# Recognition of a ParB/Sulfiredoxin domain by an antibody Fv

The target is a bacterial ParB/Sulfiredoxin domain-containing protein: MDDVSDLRWEALDIVHRVQPAEGSWPEVLHDLHWNDGWRIEAIRNDILARGACTIPIRVTSTESGFRVVDGHRRVAAALSLLVDVPVEIVNGDEA

The starting Fv, with VH and VL each numbered sequentially: VH: EVQLVESGAEVKKPGSSVKVSCKASGGTFNNYVFSWVRQAPGQGLEWMGGIIVLFDSTNYAQKFQGRVTITADRSTSTVYMELSGLRSEDTAVYYCARGGGISSPYDFTLWGRGTLVTVSS VL: QSVLTQPPSASGTPGQRVTISCSGSSSNIGADVAYWYQQLPGTAPKLLIYRNDKRASGVPDRFSGSKSGTSASLAISGLRSEDEADYYCATLDRRRGGFVFGGGTKLTVL

A model of the two together, with the target as the first chain:
Amino acid sequence: MDDVSDLRWEALDIVHRVQPAEGSWPEVLHDLHWNDGWRIEAIRNDILARGACTIPIRVTSTESGFRVVDGHRRVAAALSLLVDVPVEIVNGDEA
Amino acid sequence: EVQLVESGAEVKKPGSSVKVSCKASGGTFNNYVFSWVRQAPGQGLEWMGGIIVLFDSTNYAQKFQGRVTITADRSTSTVYMELSGLRSEDTAVYYCARGGGISSPYDFTLWGRGTLVTVSS
Amino acid sequence: QSVLTQPPSASGTPGQRVTISCSGSSSNIGADVAYWYQQLPGTAPKLLIYRNDKRASGVPDRFSGSKSGTSASLAISGLRSEDEADYYCATLDRRRGGFVFGGGTKLTVL
């Protein structure tokens, strides 16, 4: 169910139900927190200051569900705050 | 009021192992990253590894991979570091340090006072 | 020795501005943020600067950090005798997959 104009998904649902671009969410989150943590922290601070995540992640349909094509850092930041993120469903595999 | 208290100084023989504890008091434990940093006498600082408690996720410096194990016990708010195959060059002060949060693993804003481990034959 | 090169010593007189350099590579400072730690004699280290140029809580504004290319710099303006300490730069090194400290700089206040 995707209403592209107002679509928002909980970060917790994303990591349980939507695939990352490559690998697994445990692998992605390990890498992001240990190796890219300052970018995650910057996004967390922006979310806290604005009261919401305002920049959508980009997601594509697959035969088995959905896959994040852009916005893994925003998913990680939103997950750490237990908030939702705006979602833009895109077609094609330009990655 | 938040403190990190390491276990006491130890004297060890070459080839043995040491396990140092670091108890965090006065604050939330689960939302932090804890690291171990050592300093040999007259030498610089050396990051050994750390643990993101919330995810039970460890990262070790390449130099110590295979010899160091870092664990956390949430029920006691204690982090442990075990170093095996001890050699004389492992003689150092071992510090535990707390990061700023799970996305700030290397912002060591809180440090223990350190514990001396001496390896002598 | 360390992948981050610092001068082993630096000195200045009270009121002077001193800088401490930290030279890295594209796999560390060039790709990631720099940190600075102060270690007063006989004490645990203390975070001064994180994410290149942000001061930790309680650090005076006479301490500043910067990054350019593969190098980082710590500047101390209005030097005071209590600034006499060892200073370490640090960063993530992607080739080694972990956090690394520079060799340290002993700052003497004359």
């Amino acid at each position: 169910m995707d209403d592209v104009s107002d679509l928002r998904w909980e970060a917790l649902d994303i990591v349980h139900r939507v695939q990352p671009a490559e690998g697994s969410w445990p692998e992605v989150l390990h890498d992001l927190h240990w190796n890219d943590g300052w970018r995650i922290e910057a996004i967390r601070n922006d979310i806290l200051a604005r009261g919401a995540c305002t920049i959508p992640i980009r997601v594509t349909s697959t035969e088995s569900g959905f896959r994040v094509v852009d916005g893994h850092r925003r998913v990680a930041a939103a997950l750490s705050l237990l908030v939702d993120v705006p979602v833009e469903i895109v077609n094609g595999d330009e990655a | 009021e938040v403190q990190l208290v390491e276990s006491g100084a130890e004297v060890k023989k070459p080839g043995s192992s040491v396990k140092v504890s670091c108890k965090a008091s006065g604050g939330t434990f689960n939302n932090y990253v804890f690291s171990w940093v050592r300093q040999a006498p007259g030498q610089g600082l050396e990051w050994m590894g750390g643990i993101i408690v919330l995810f039970d996720s460890t990262n070790y410096a390449q130099k110590f991979q295979g010899r160091v194990t870092i664990t956390a016990d949430r029920s006691t708010s204690t982090v442990y570091m075990e170093l095996s195959g001890l050699r004389s060059e492992d003689t150092a002060v071992y510090y535990c340090a707390r990061g700023g949060g799970i996305s700030s693993p290397y912002d060591f804003t809180l440090w223990g006072r350190g514990t001396l481990v001496t390896v002598s034959s | 020795q360390s992948v981050l090169t610092q001068p082993p010593s630096a000195s200045g007189t009270p009121g002077q501005r001193v800088t401490i350099s930290c030279s890295g590579s594209s796999s560390n400072i060039g790709a990631d943020v720099a940190y600075w730690y102060q270690q007063l004699p006989g004490t645990a280290p203390k975070l001064l600067i994180y994410r290149n140029d942000k001061r930790a809580s309680g650090v005076p504004d006479r301490f500043s950090g910067s990054k350019s290319g593969t190098s980082a710099s710590l500047a101390i303006s209005g030097l005071r005798s209590e600034d006499e300490a060892d200073y370490y730069c640090a960063t993530l090194d992607r080739r080694r997959g972990g956090f690394v400290f520079g060799g340290g700089t002993k700052l003497t206040v004359l």

All structures and outcomes here are computed predictions, and none has been confirmed by experiment.

## The light chain at target N35, W38 and E41

The first step is VL R51→L/L92→F, and this variant is predicted to bind far less favorably than the starting design, the initial incumbent. VL R51 originally lies against target W38 and E41, and VL L92 against target N35. The variant has no reliable placement, so its contacts are unknown. Losing a positive charge near the glutamate or crowding the asparagine could be responsible.

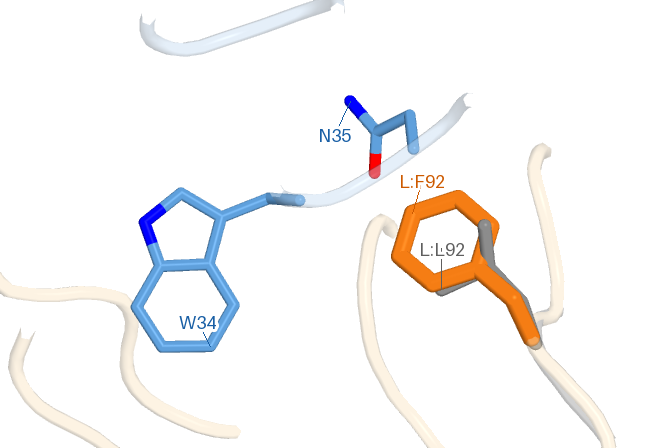
VL L92→F overlaid on the earlier pose near target W34 and N35, with the old side chain gray, the new one orange and target residues blue. Dashes in these pictures mark polar contacts in a single prediction; a bond that most other predictions lack is treated as absent in the text.

With VH I52→V/VL V33→I, predicted affinity falls sharply. The original residues rest on target W34 and W38, respectively, and the variant finds no convincing pose. Each change amounts to a single carbon, suggesting a close fit around at least one tryptophan.

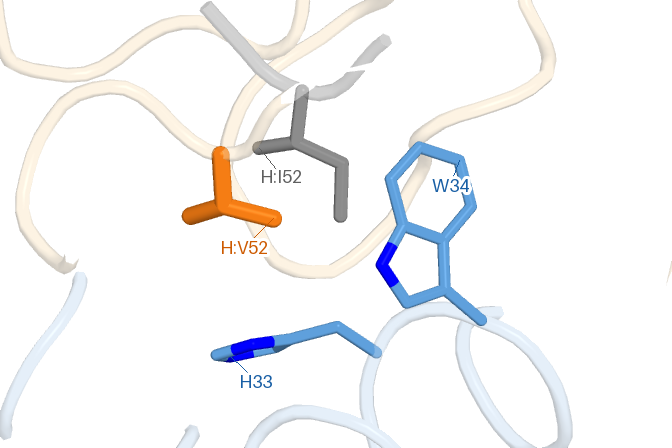
VH I52→V beside target H33 and W34.

Once VH T58→P/VL L92→H is made, the Fv is predicted to bind more tightly, and both changes carry forward. VL H92 keeps the packing against target N35 and adds a hydrogen bond, a plausible benefit of pairing a polar ring with an amide. VH P58, like the threonine, only grazes the target. Elsewhere, VL D32 gains a hydrogen bond to target W38, and the bond from VH S57 to target W34 passes to the serine's backbone. Neither change can be credited alone.

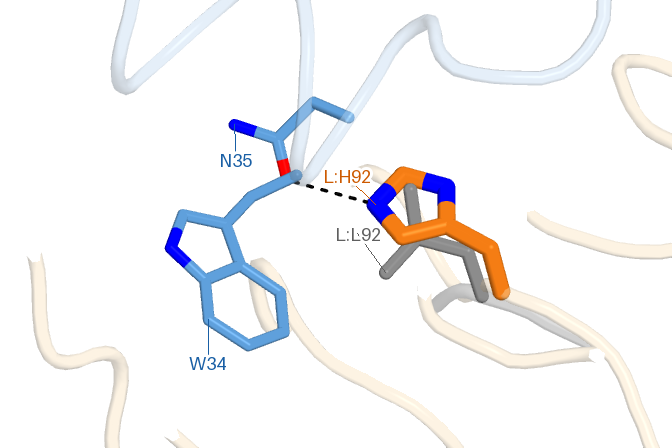
VL L92→H beside target W34 and N35.

## Around target H33, W34 and W38

For this binder, VH V33→L/VL V33→L is predicted to hinder binding. The leucines pack against target W34 and W38, respectively, just as the valines do. The contacts do not explain the decline, though the extra bulk may fit less well.

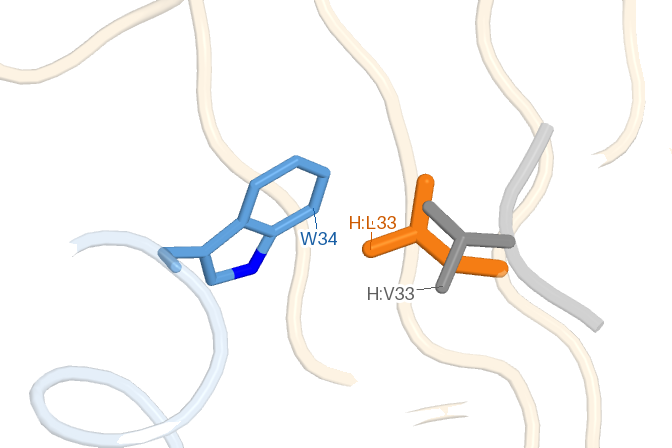
VH V33→L beside target W34.

In the modelled complex, VH G50→D/I102→Q binds far less favorably than the incumbent. VH G50 skims target W34, while VH I102 packs against target H33 and S80 and bonds to the histidine through its backbone. No dependable pose remains. A carboxylate may be costly to bury beside the indole, and glutamine may be too polar to replace isoleucine.

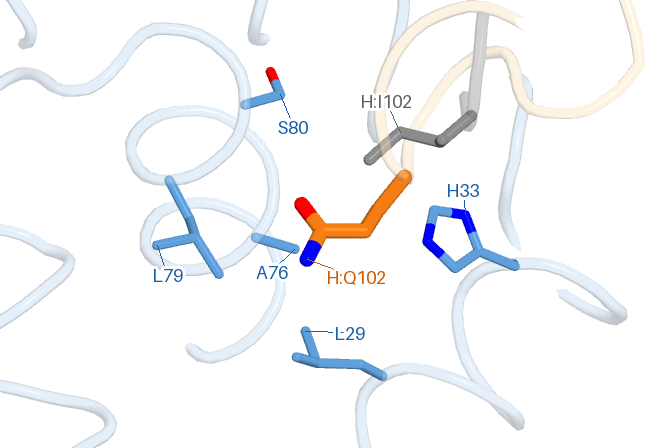
VH I102→Q among target L29, H33, A76, L79 and S80.

Given VH G50→I/VL A31→F, affinity is expected to drop steeply. The glycine lightly touches target W34, and the alanine target W38 and R39. The variant cannot be placed with confidence, perhaps because these sites have little room for large side chains.

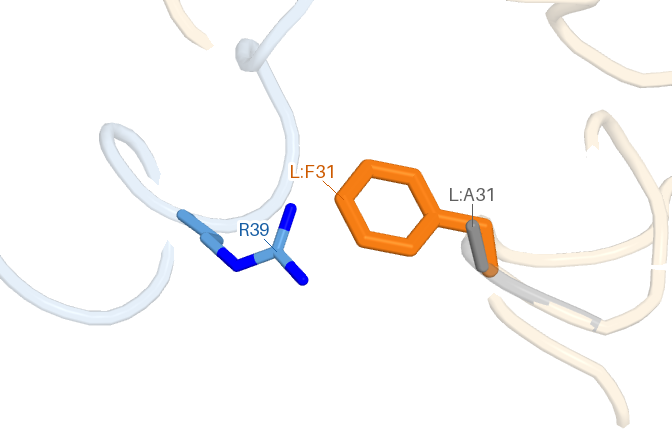
VL A31→F overlaid on the earlier pose near target R39.

With VH P58→I/VL D32→P in place, the Fv is predicted to bind more loosely. VH position 58 stays peripheral, but VL P32 loses the aspartate's hydrogen bond to target W38, a plausible cause. VH S57 returns to its earlier way of bonding target W34. New packing of VH I52 against target H33 and VH N59 against target H30 evidently does not compensate.

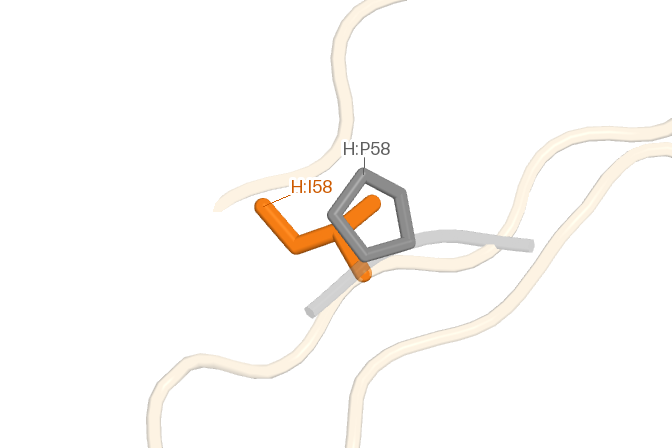
VH P58→I, with no target residue close enough to draw.

## The heavy-chain loops along target H30 to E41

For this Fv, VH I52→L/S103→D/Y106→H greatly hinders modelled binding. In the incumbent, VH I52 and Y106 lie against target W34, the tyrosine also bonding to its backbone, and VH S103 meets target I40 and E41. The variant has no trustworthy pose. Repulsion between aspartate and glutamate is one possible cause, and a disturbed fit around the tryptophan another.

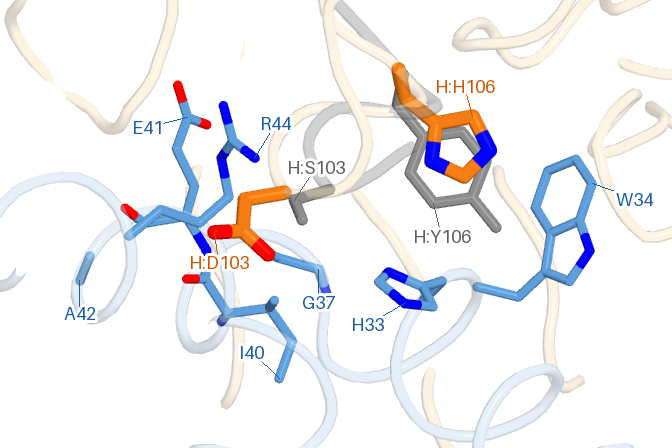
VH S103→D/Y106→H overlaid on the earlier pose, with target residues including H33, W34, I40 and E41.

In complex with the target, VH F55→S/VH S103→N/VL D32→W is predicted to bind less favorably than the incumbent. VH S55 gives up the phenylalanine's packing against target L29 and H33. VH N103 retains the serine's packing and adds a hydrogen bond to target H33, while VL W32 trades a hydrogen bond to target W38 for packing against target N35, D36 and W38. The lost contacts seem to matter more than the new ones.

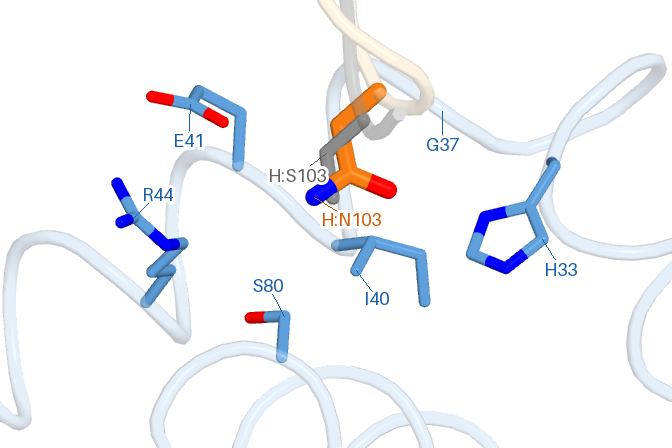
VH S103→N, with target residues including H33, I40 and E41.

With VH S57→D/VL G97→L, predicted affinity increases, and the variant becomes the incumbent. VH D57 keeps the serine's hydrogen bonds to target H30 and W34, adds another to the tryptophan and packs against the histidine. A carboxylate suits these ring NH donors and may explain the gain, although VL L97, which only brushes target N35, is not tested separately. VH I52 and N59 gain packing against target H33 and H30, respectively, while VH I102 loses its backbone bond to target H33.

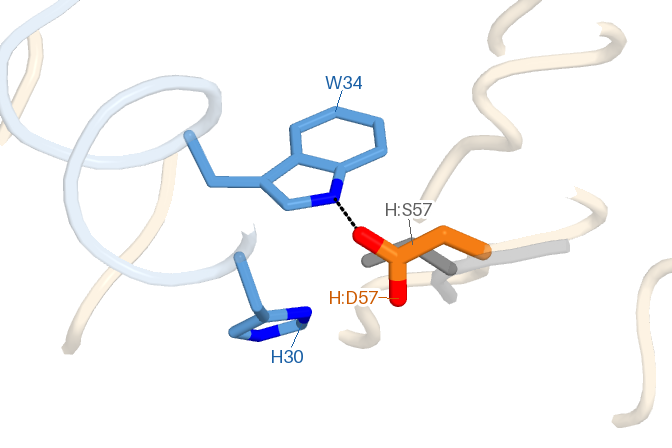
VH S57→D beside target H30 and W34.

## Polar contacts from target W34 to R39

Once VH V33→D/VL D32→V/VL R94→Y is introduced, the Fv is expected to bind far more loosely. The replaced residues supply, in order, packing against target W34, a hydrogen bond to target W38 and a salt bridge to target D36. No credible pose emerges. Removing VL R94 might ease repulsion from target R39, but all three replacements appear poorly matched to the former partners.

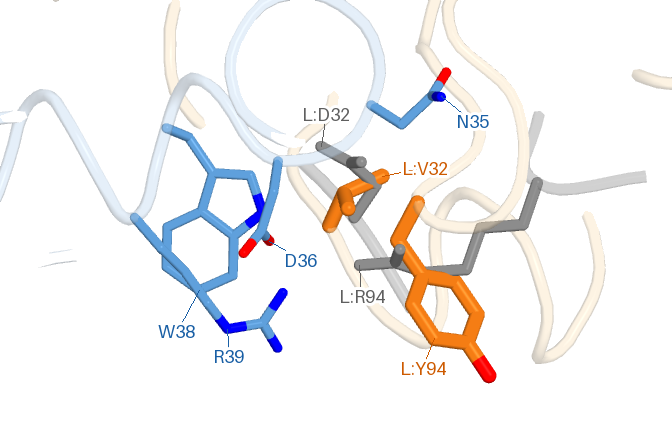
VL R94→Y/D32→V overlaid on the earlier pose near target N35, D36, W38 and R39.

For this binder, VH Y106→F/VL H92→A/VL L97→G severely hinders predicted binding. VH F106 still lies against target W34 but lacks the hydroxyl that bonds to its backbone. Both shortened VL residues lose contact with target N35. VH I102, S103 and P105 also lose packing against target H33, I40 and W34, respectively, although the serine now meets target W38. The polar contacts lost here may normally help seat the whole VH loop.

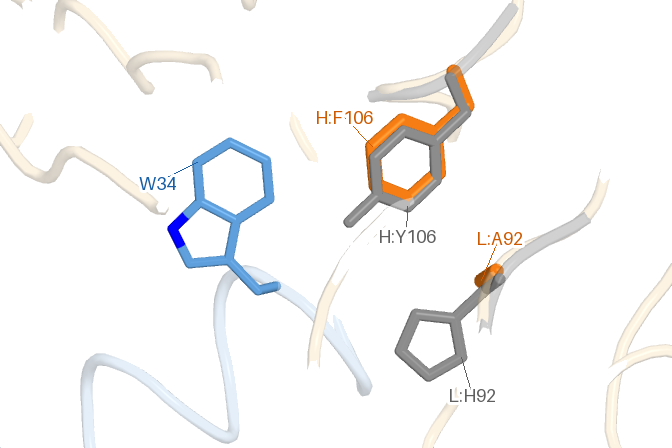
VH Y106→F/VL H92→A with target W34, the old binder overlaid on the new pose.

Modelled with the target, VH N59→R/VH Y106→M/VL D32→N is expected to bind far less favorably than the incumbent, and its placement is uncertain. Arginine may crowd the site where VH N59 meets target H30 and W34. Methionine cannot reproduce the tyrosine's hydroxyl bond, and asparagine may be a weaker partner than aspartate for target W38.

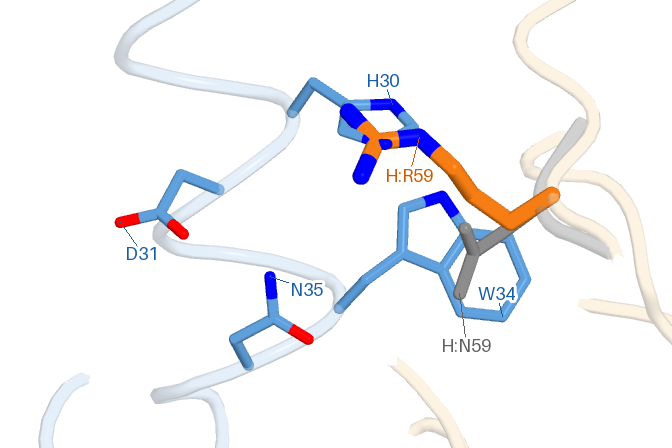
VH N59→R overlaid on the earlier pose near target H30, D31, W34 and N35.

## CDR-H3 and its light-chain neighbors

Given VH I102→W/VH S104→A/VL V33→P, affinity is expected to rise, and all three changes carry forward. VH W102 offers a broader surface to the isoleucine's partners, target H33 and S80. VH A104 packs against target E41, which the serine hardly reaches, and VL P33 preserves the valine's contact with target W38. Better packing is a reasonable inference, though the individual contributions are unresolved.

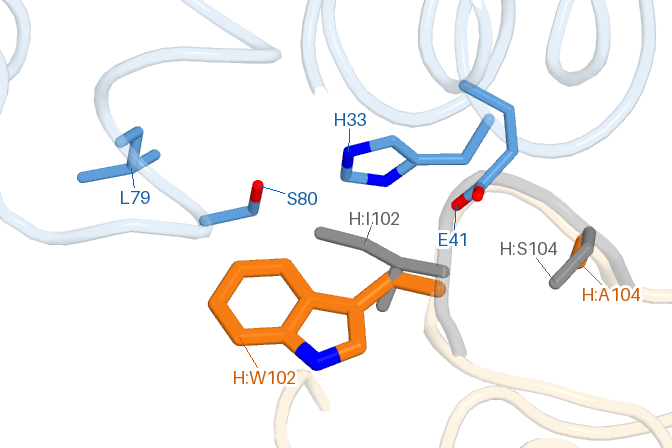
VH I102→W/S104→A beside target H33, E41, L79 and S80.

With VH I51→V/VH Y106→H/VL R51→G in place, the Fv is predicted to bind much more loosely. VH H106 scarcely reaches target W34, losing both the tyrosine's packing and its hydrogen bond. VL G51 gives up the arginine's contact with target E41, and VL L97 loses packing against target N35. These losses seem likelier causes than VH position 51, which stays marginal.

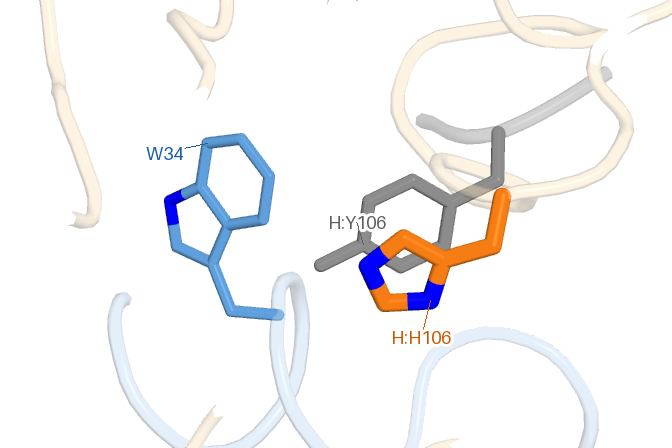
VH Y106→H beside target W34.

## CDR-H2 and the light-chain loops

For this Fv, VH G50→P/VH I51→F/VL H92→K strongly hinders computed binding. Both original VH residues only graze target W34, whereas VL H92 packs against and bonds to target N35. The variant yields no reliable pose. Proline and phenylalanine may distort the base of CDR-H2, and a flexible lysine may substitute poorly for the histidine ring.

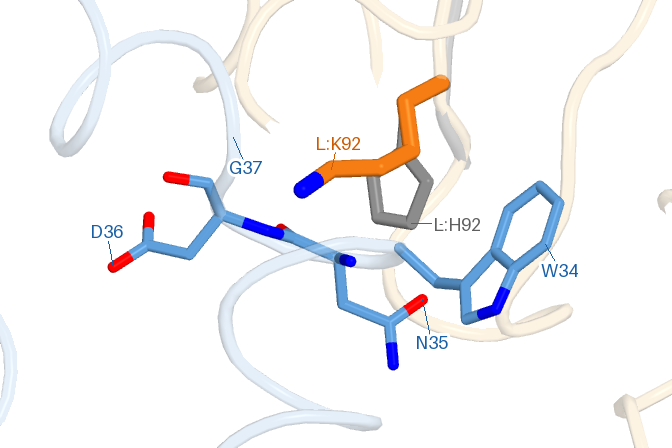
VL H92→K overlaid on the earlier pose near target W34, N35, D36 and G37.

In the modelled complex, VH L54→I/VL N52→D/VL K54→E is predicted to bind more favorably than the incumbent, and the changes are kept. VL becomes more negatively charged, but none of these positions touches the target consistently before or after, so the contacts do not explain the gain.

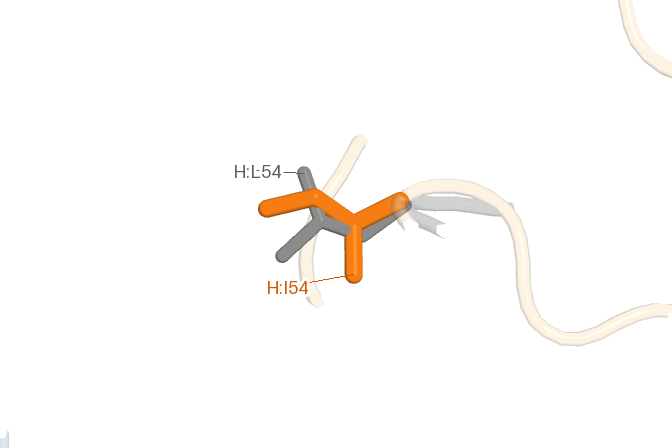
VH L54→I, with no target residue close enough to draw.

## What the target asks of a binder

The best design combines VH L54→I/S57→D/T58→P/I102→W/S104→A with VL V33→P/N52→D/K54→E/L92→H/G97→L. Its interface is confidently modelled, and its predicted binding is far better than that of the starting design.

Its sequence is: VH: EVQLVESGAEVKKPGSSVKVSCKASGGTFNNYVFSWVRQAPGQGLEWMGGIIVIFDDPNYAQKFQGRVTITADRSTSTVYMELSGLRSEDTAVYYCARGGGWSAPYDFTLWGRGTLVTVSS VL: QSVLTQPPSASGTPGQRVTISCSGSSSNIGADPAYWYQQLPGTAPKLLIYRDDERASGVPDRFSGSKSGTSASLAISGLRSEDEADYYCATHDRRRLGFVFGGGTKLTVL

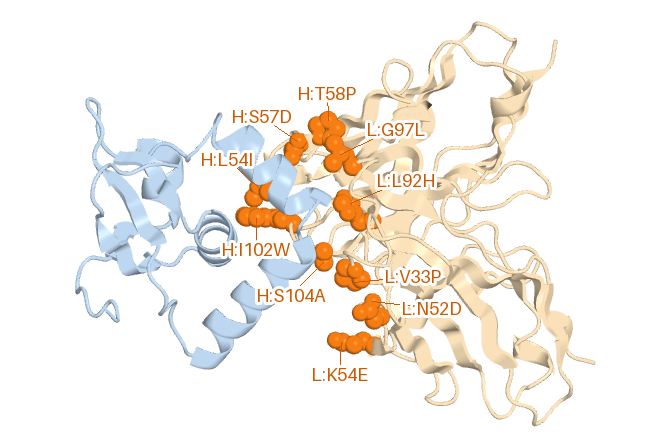
The whole final complex, with the target pale blue, the binder pale orange and side chains that differ from the start as orange spheres.

The predictions favor a close enclosure of target W34 by VH V33, I52, N59, P105 and Y106, with the tyrosine's hydroxyl bonding to the target backbone. They favor a carboxylate at VH 57 for target H30 and W34, aromatic side chains at VH 55 and 102 against target H33, and small residues at VH 103 and 104 beside target E41. In VL, the preferred partners are mostly polar: H92 for target N35, D32 for target W38, and R51 and R94 for target E41 and D36, respectively. A compact residue at VL 33 completes the packing on target W38.

The predictions disfavor variants that replace VH Y106, enlarge VH G50, reshape VH V33 or I52, put an acid beside target E41, or remove the charged VL contacts. Because every step combines changes, these preferences are inferred from groups of changes and remain uncertain for any single residue.